# Shaping a minibinder against an antitoxin

A leucine near the end of the target chain stands out: it is a hydrophobic side chain between two aspartates, and two binder helices close around it. The target is an antitoxin, possibly a single domain of it, and the binder is a 93-residue helical minibinder. All structures and binding outcomes here are computed predictions, not measurements.

Target: MKVTTYSNARSNFRKIIDIVNEDCEPYTITTNTHNAVILSEQDYNSMIETLYLQSTPANAERLQKAIDESTDKNNLLQVEIDLDA

Starting binder: MVQFLNHQLRLVARDAAKMSDEELKNGLAFIVNLAKREMSPEEKRRFSRMVDDHVREAERRVAAAGGRSPRDRASLRVYRALQRQMRKEVAAQ

Backbone model:
Amino acid sequence: MKVTTYSNARSNFRKIIDIVNEDCEPYTITTNTHNAVILSEQDYNSMIETLYLQSTPANAERLQKAIDESTDKNNLLQVEIDLDA
Amino acid sequence: MVQFLNHQLRLVARDAAKMSDEELKNGLAFIVNLAKREMSPEEKRRFSRMVDDHVREAERRVAAAGGRSPRDRASLRVYRALQRQMRKEVAAQ
């Protein structure tokens, strides 16, 4: 988790936008009273979709089963990835 | 599912310069396997278009660095590899 102050964020706002997009992780902005988090739009959409995919016990079980089967080493060996074509 | 896998793809591309080819293949295989199992034909087309956009953006970053950024070259390699796989998946439906 990256952290900076409001003053630094105000001065470097474009850079912070670039960083959250490039590093794919959130940036915390601190103030004397409240903190806020900046994250990329793509990461926000991913979080919202993940919450939706887990919105019922059936959806959560289905997602977990698909993840487990897709990370099974036998299934990974079935997919031929050509890194350098 | 599309946004979930887009995030997973971005993580692999971000870290690609630090990963072995085996680790890269495993990460991309996970993404392709999950896309095949869980995405509708329309979701696969949408994801393929997002990957096309990633390729174009990665090409611009490599060119802007004059080809001298190993991190940007590694990311481009990952996005291009997934682009080829997703185009195959879309063509097969």
């Amino acid at each position: 988790m990256k952290v900076t102050t409001y003053s630094n964020a105000r001065s470097n706002f474009r850079k912070i936008i670039d960083i959250v997009n490039e590093d794919c992780e959130p940036y915390t902005i601190t103030t004397n009273t409240h903190n806020a988090v900046i994250l990329s739009e793509q990461d926000y959409n991913s979080m919202i979709e993940t919450l939706y995919l887990q919105s019922t016990p059936a959806n959560a079980e289905r997602l977990q089963k698909a993840i487990d089967e897709s990370t099974d080493k036998n299934n990974l060996l079935q997919v031929e990835i050509d890194l350098d074509a | 599912m599309v946004q979930f896998l887009n995030h997973q793809l971005r993580l692999v591309a971000r870290d690609a310069a630090k990963m072995s080819d085996e680790e890269l293949k495993n990460g991309l295989a996970f993404i392709v396997n999950l896309a095949k199992r869980e995405m509708s034909p329309e979701e696969k087309r949408r994801f393929s278009r997002m990957v096309d956009d990633h390729v174009r953006e990665a090409e611009r970053r490599v060119a802007a660095a004059g080809g001298r950024s190993p991190r940007d070259r590694a990311s481009l390699r990952v996005y291009r590899a997934l682009q080829r796989q997703m185009r195959k998946e879309v063509a097969a439906q």

Binder helices 2 and 4 flank that leucine, target Leu83. Helix 2 also crosses target Ala66, Ile67 and Ser70, while helix 1 faces target Asp43 and Glu49. Each mutant is made from the current lead, initially the starting binder. Below, residues belong to the binder unless marked as the target's.

## 1. R10N and R84V

The binder bearing R10N and R84V is predicted to engage the target less tightly than the current lead. Arg10 forms a salt bridge with target Asp43, and Arg84 hydrogen-bonds to the backbone of target Asp82. The shorter, neutral replacements probably cannot do the same, but the mutant cannot be placed reliably on the target.

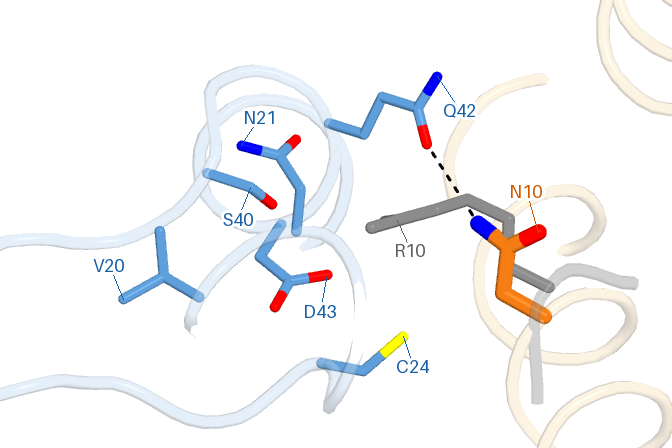
R10N near target Asn21, Cys24, Gln42 and Asp43, with the old side chain gray, the new one orange and target residues blue. These views use one predicted model apiece and draw its polar contacts as dashes; the text goes by what most predictions agree on, which may be fewer bonds.

## 2. L34M and R37S

With L34M and R37S in place, the binder is expected to bind far better, and both edits are kept. Like leucine, Met34 rests against target Ala66, Ile67 and Ser70, while Ser37 gives up a salt bridge to target Glu69. Elsewhere, Phe4 gains contact with target Leu53, and Asn33 bonds to the backbone of target Ser70. Flexible methionine, smaller serine or both may let helix 2 settle better.

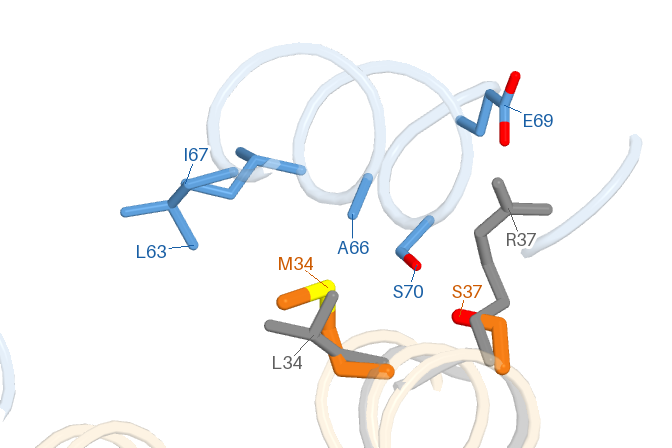
L34M and R37S beside target Ala66, Ile67, Glu69 and Ser70.

## 3. M34L and E43R

The pair M34L and E43R underperforms the current lead in prediction. The restored leucine misses target Ile67, and Phe4 loses target Leu53. Position 43, on helix 3, has no lasting target contact before or after, so losing methionine is the likelier cause, though it is not isolated.

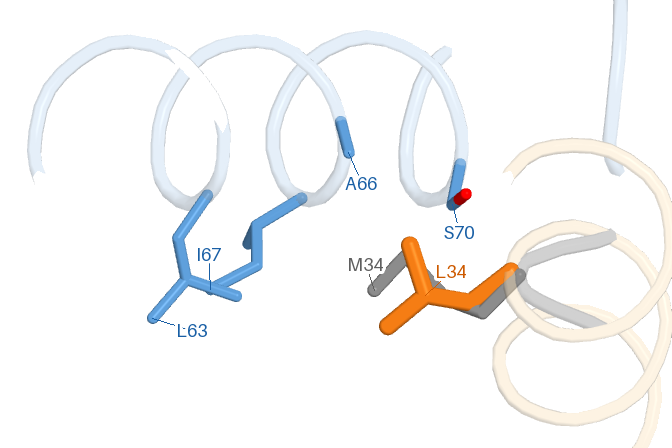
M34L beside target Leu63, Ala66, Ile67 and Ser70.

## 4. D21W and R77K

For D21W with R77K, computed affinity is about level with the current lead, which stays. Trp21 keeps contact with target Leu83 and removes a negative charge near target Asp84, but Lys77 loses arginine's salt bridge to that aspartate. The two effects may cancel.

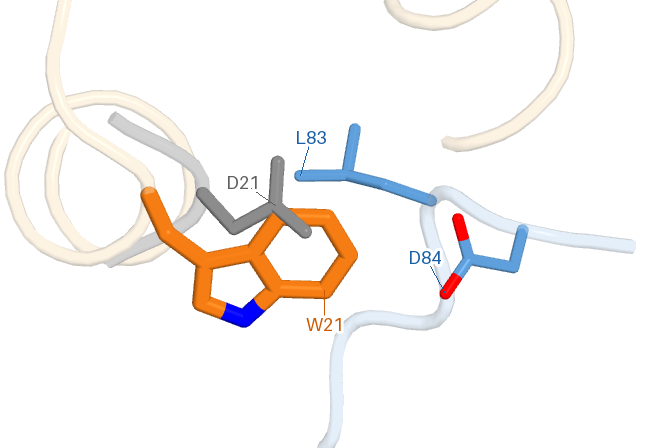
D21W beside target Leu83 and Asp84.

## 5. V2I and H7K

The predicted affinity of the V2I and H7K mutant comes out ahead, making it the current lead. Ile2 retains a backbone hydrogen bond to target Glu49. Where histidine hydrogen-bonds to target Asp43, Lys7 forms a salt bridge and also reaches the backbone of target Cys24. Lysine's charge and length plausibly help, although Ile2 may contribute.

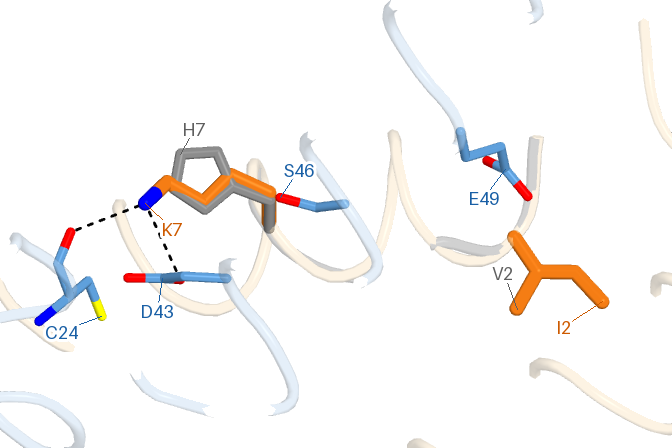
H7K and V2I with target Cys24, Asp43, Ser46 and Glu49.

## 6. A29D

The A29D mutant is modelled to bind less strongly than the current lead. Ala29, on helix 2, nestles against target Leu76 and Val79. Aspartate trades this for a hydrogen bond to the backbone of target Ile81, probably too little compensation for placing a charge against a hydrophobic patch.

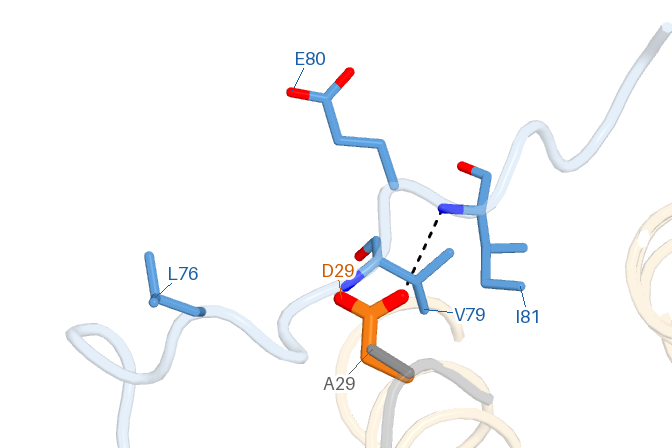
A29D near target Leu76, Val79 and Ile81.

## 7. A29M and H54L

The binder bearing A29M and H54L is predicted to hold the target less tightly than the current lead. Met29 loses alanine's snug contacts and only grazes target Val79 and Ile81. Position 54, on helix 3, merely brushes target Gln42 either way. Together with A29D, this suggests that position 29 has little room, even for a nonpolar residue.

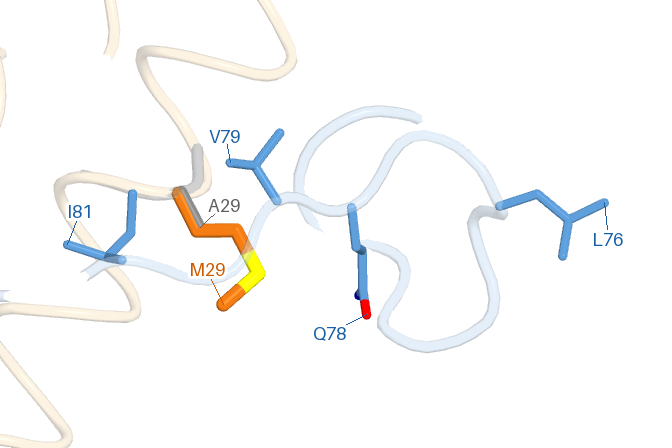
A29M near target Leu76, Val79 and Ile81.

## 8. A81L and R84E

With A81L and R84E on helix 4, expected binding is far worse. Leu81 still meets target Leu83, but Glu84 loses the hydrogen bond to target Asp82's backbone, and Arg77 loses its salt bridge. Repulsion from the target's acidic tail is a reasonable explanation, though leucine's bulk may also matter.

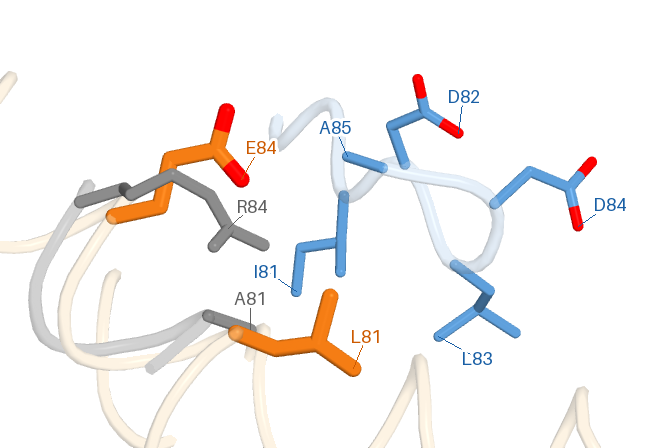
A81L and R84E along target Asp82, Leu83, Asp84 and Ala85.

## 9. N6H and F30I

The pair N6H and F30I falls far short of the current lead in prediction. His6 touches target Gln42 without asparagine's hydrogen bond, and Ile30 lacks phenylalanine's contact with target Ile67. Asn26 and Ala29 also part from target Leu76. Either the lost bond or the lost packing could be responsible.

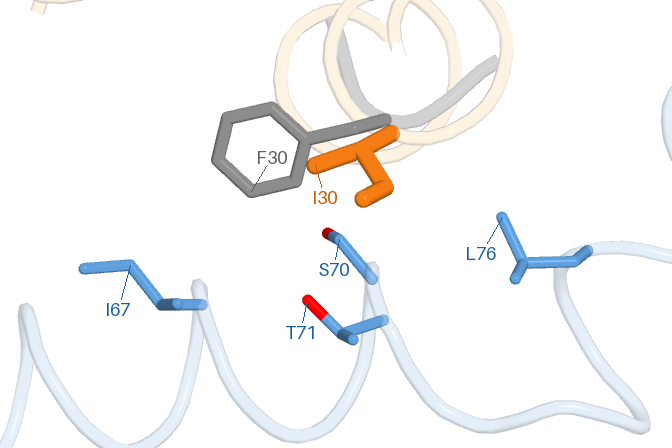
F30I near target Ile67, Ser70, Thr71 and Leu76.

## 10. N26V

The computed affinity of the N26V mutant is roughly on par with the current lead, so the edit is not kept. Asn26 lies against target Leu76, whereas valine only skims it, and Ala29 loses it too. Contact with this leucine therefore seems to count for little by itself.

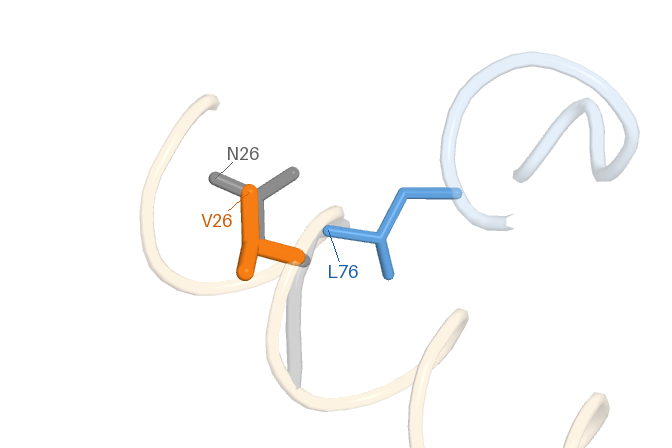
N26V beside target Leu76.

## 11. F30R

The predicted affinity of the F30R mutant comes out behind the current lead. Arg30 keeps target Ser70 and Thr71 but, like isoleucine, misses target Ile67, which Phe4 now touches. Both replacements suggest that a broad aromatic ring fits this surface better.

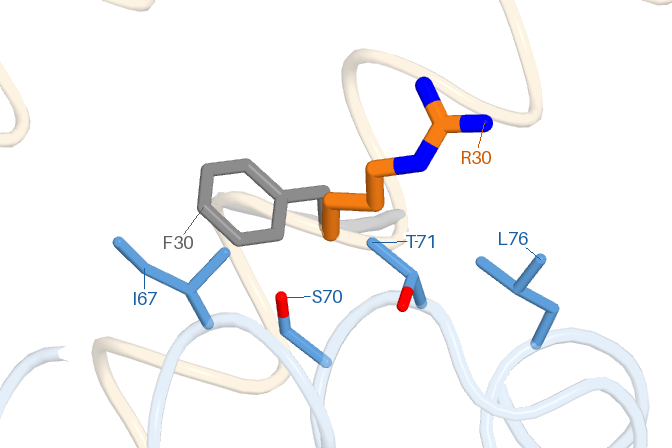
F30R near target Ile67, Ser70, Thr71 and Leu76.

## 12. N6Q and R71K

The N6Q and R71K mutant is modelled to bind far less strongly than the current lead. Asn6 hydrogen-bonds to target Gln42, and Arg71, on helix 4, pairs with target Asp23. Both edits preserve chemical class but alter reach. No dependable bound arrangement emerges, so the contacts cannot tell which matters.

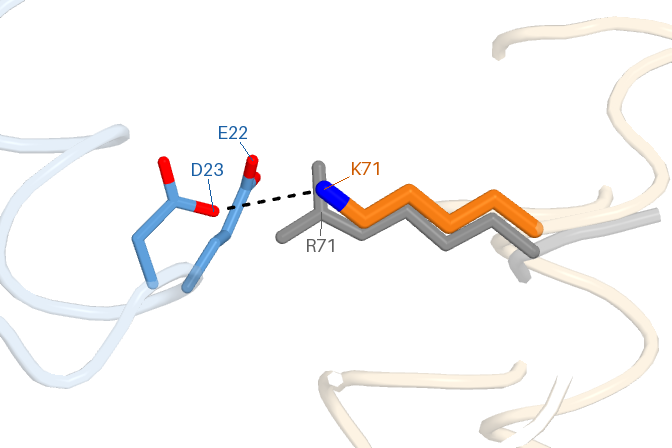
R71K near target Glu22 and Asp23.

## 13. N33Q

The binder bearing N33Q is predicted to engage the target less tightly than the current lead. Asn33 hydrogen-bonds to the backbone at target Ser70 and Asn75. Glutamine still touches that serine but makes neither bond, probably because its extra methylene displaces the amide.

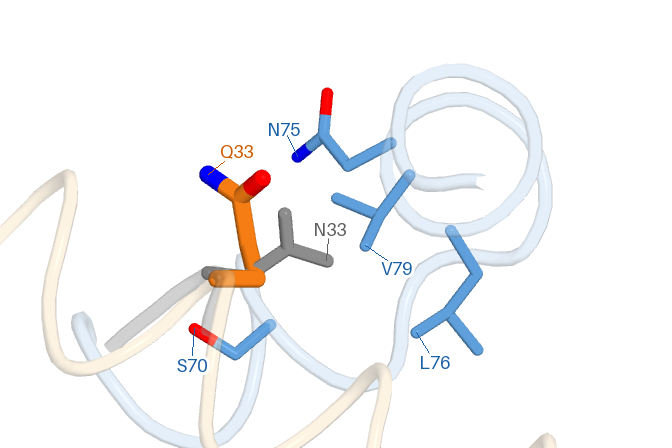
N33Q near target Ser70, Asn75, Leu76 and Val79.

## 14. Q8R

With Q8R in place, the binder is expected to bind better and becomes the current lead. Neither side chain at this helix 1 position contacts the target consistently, and some packing elsewhere is lost, so the contacts do not explain the gain. Long-range attraction to the acidic target is one possibility.

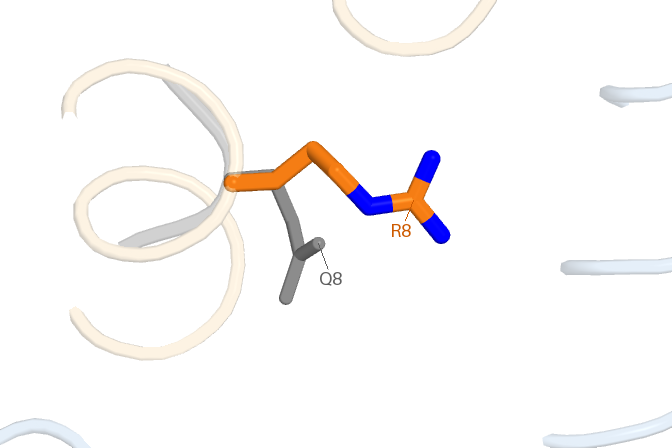
Q8R, with no target residue close enough to draw.

## 15. R10K

The R10K mutant greatly underperforms the current lead in prediction. Lysine keeps the salt bridge to target Asp43 and bonds to target Gln42, but loses the hydrogen bond to target Asn21's backbone. Charge alone seems insufficient, since arginine's branched guanidinium can serve both the aspartate and that backbone.

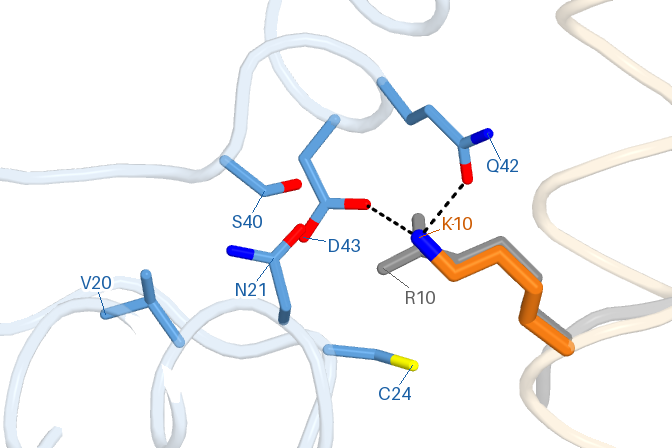
R10K near target Asn21, Cys24, Gln42 and Asp43.

## 16. L28M and A81Q

For L28M with A81Q, computed affinity declines from the current lead. Met28 preserves contact with target Ile81, while the binder's Gln81 shifts from target Leu83 onto that same isoleucine. Arg77 and Arg84 lose their polar bonds to the tail. As with A81L, a larger residue may displace the tail, though neither edit at position 81 is tested alone.

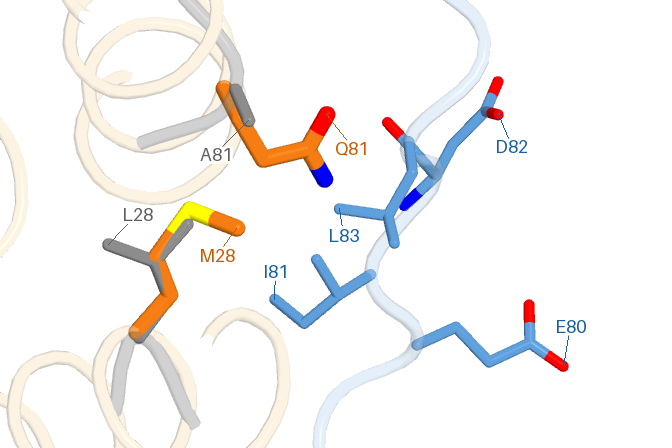
A81Q and L28M near target Ile81, Asp82 and Leu83.

## What this target wants

The best design overall is mutant 14, which carries V2I, H7K, Q8R, L34M and R37S. It is predicted to bind far better than the start, with a confidently modelled interface.

Final binder: MIQFLNKRLRLVARDAAKMSDEELKNGLAFIVNMAKSEMSPEEKRRFSRMVDDHVREAERRVAAAGGRSPRDRASLRVYRALQRQMRKEVAAQ

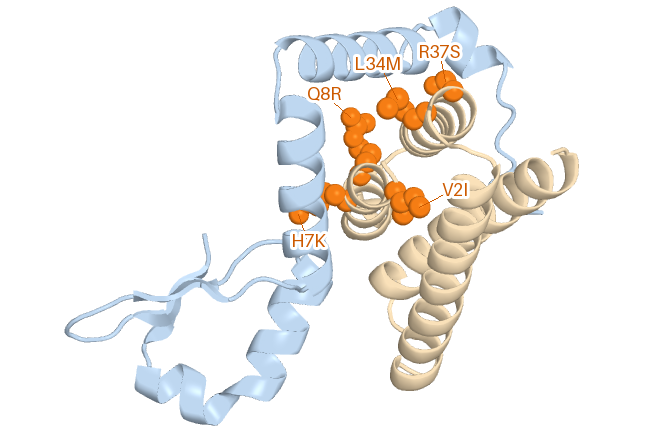
The final complex, with the target pale blue, the binder pale orange and side chains that differ from the start as orange spheres.

On helix 1, the predictions favor positive side chains facing target Asp43: lysine at 7 and specifically arginine at 10. Arg8 helps without steady contact. On helix 2, they favor small Ala29, aromatic Phe30, the short amide of Asn33, and flexible Met34 together with Ser37. Around target Leu83, they appear to favor small Ala81, with Arg77 and Arg84 holding the acidic tail. Asn6 and Arg71 also seem worth keeping, though the evidence for them and for the tail positions comes from paired edits.

The predictions argue against bulk at 29 and probably 81, against acidic replacements near the target's tail, and against assuming that a similar side chain will preserve a hydrogen bond.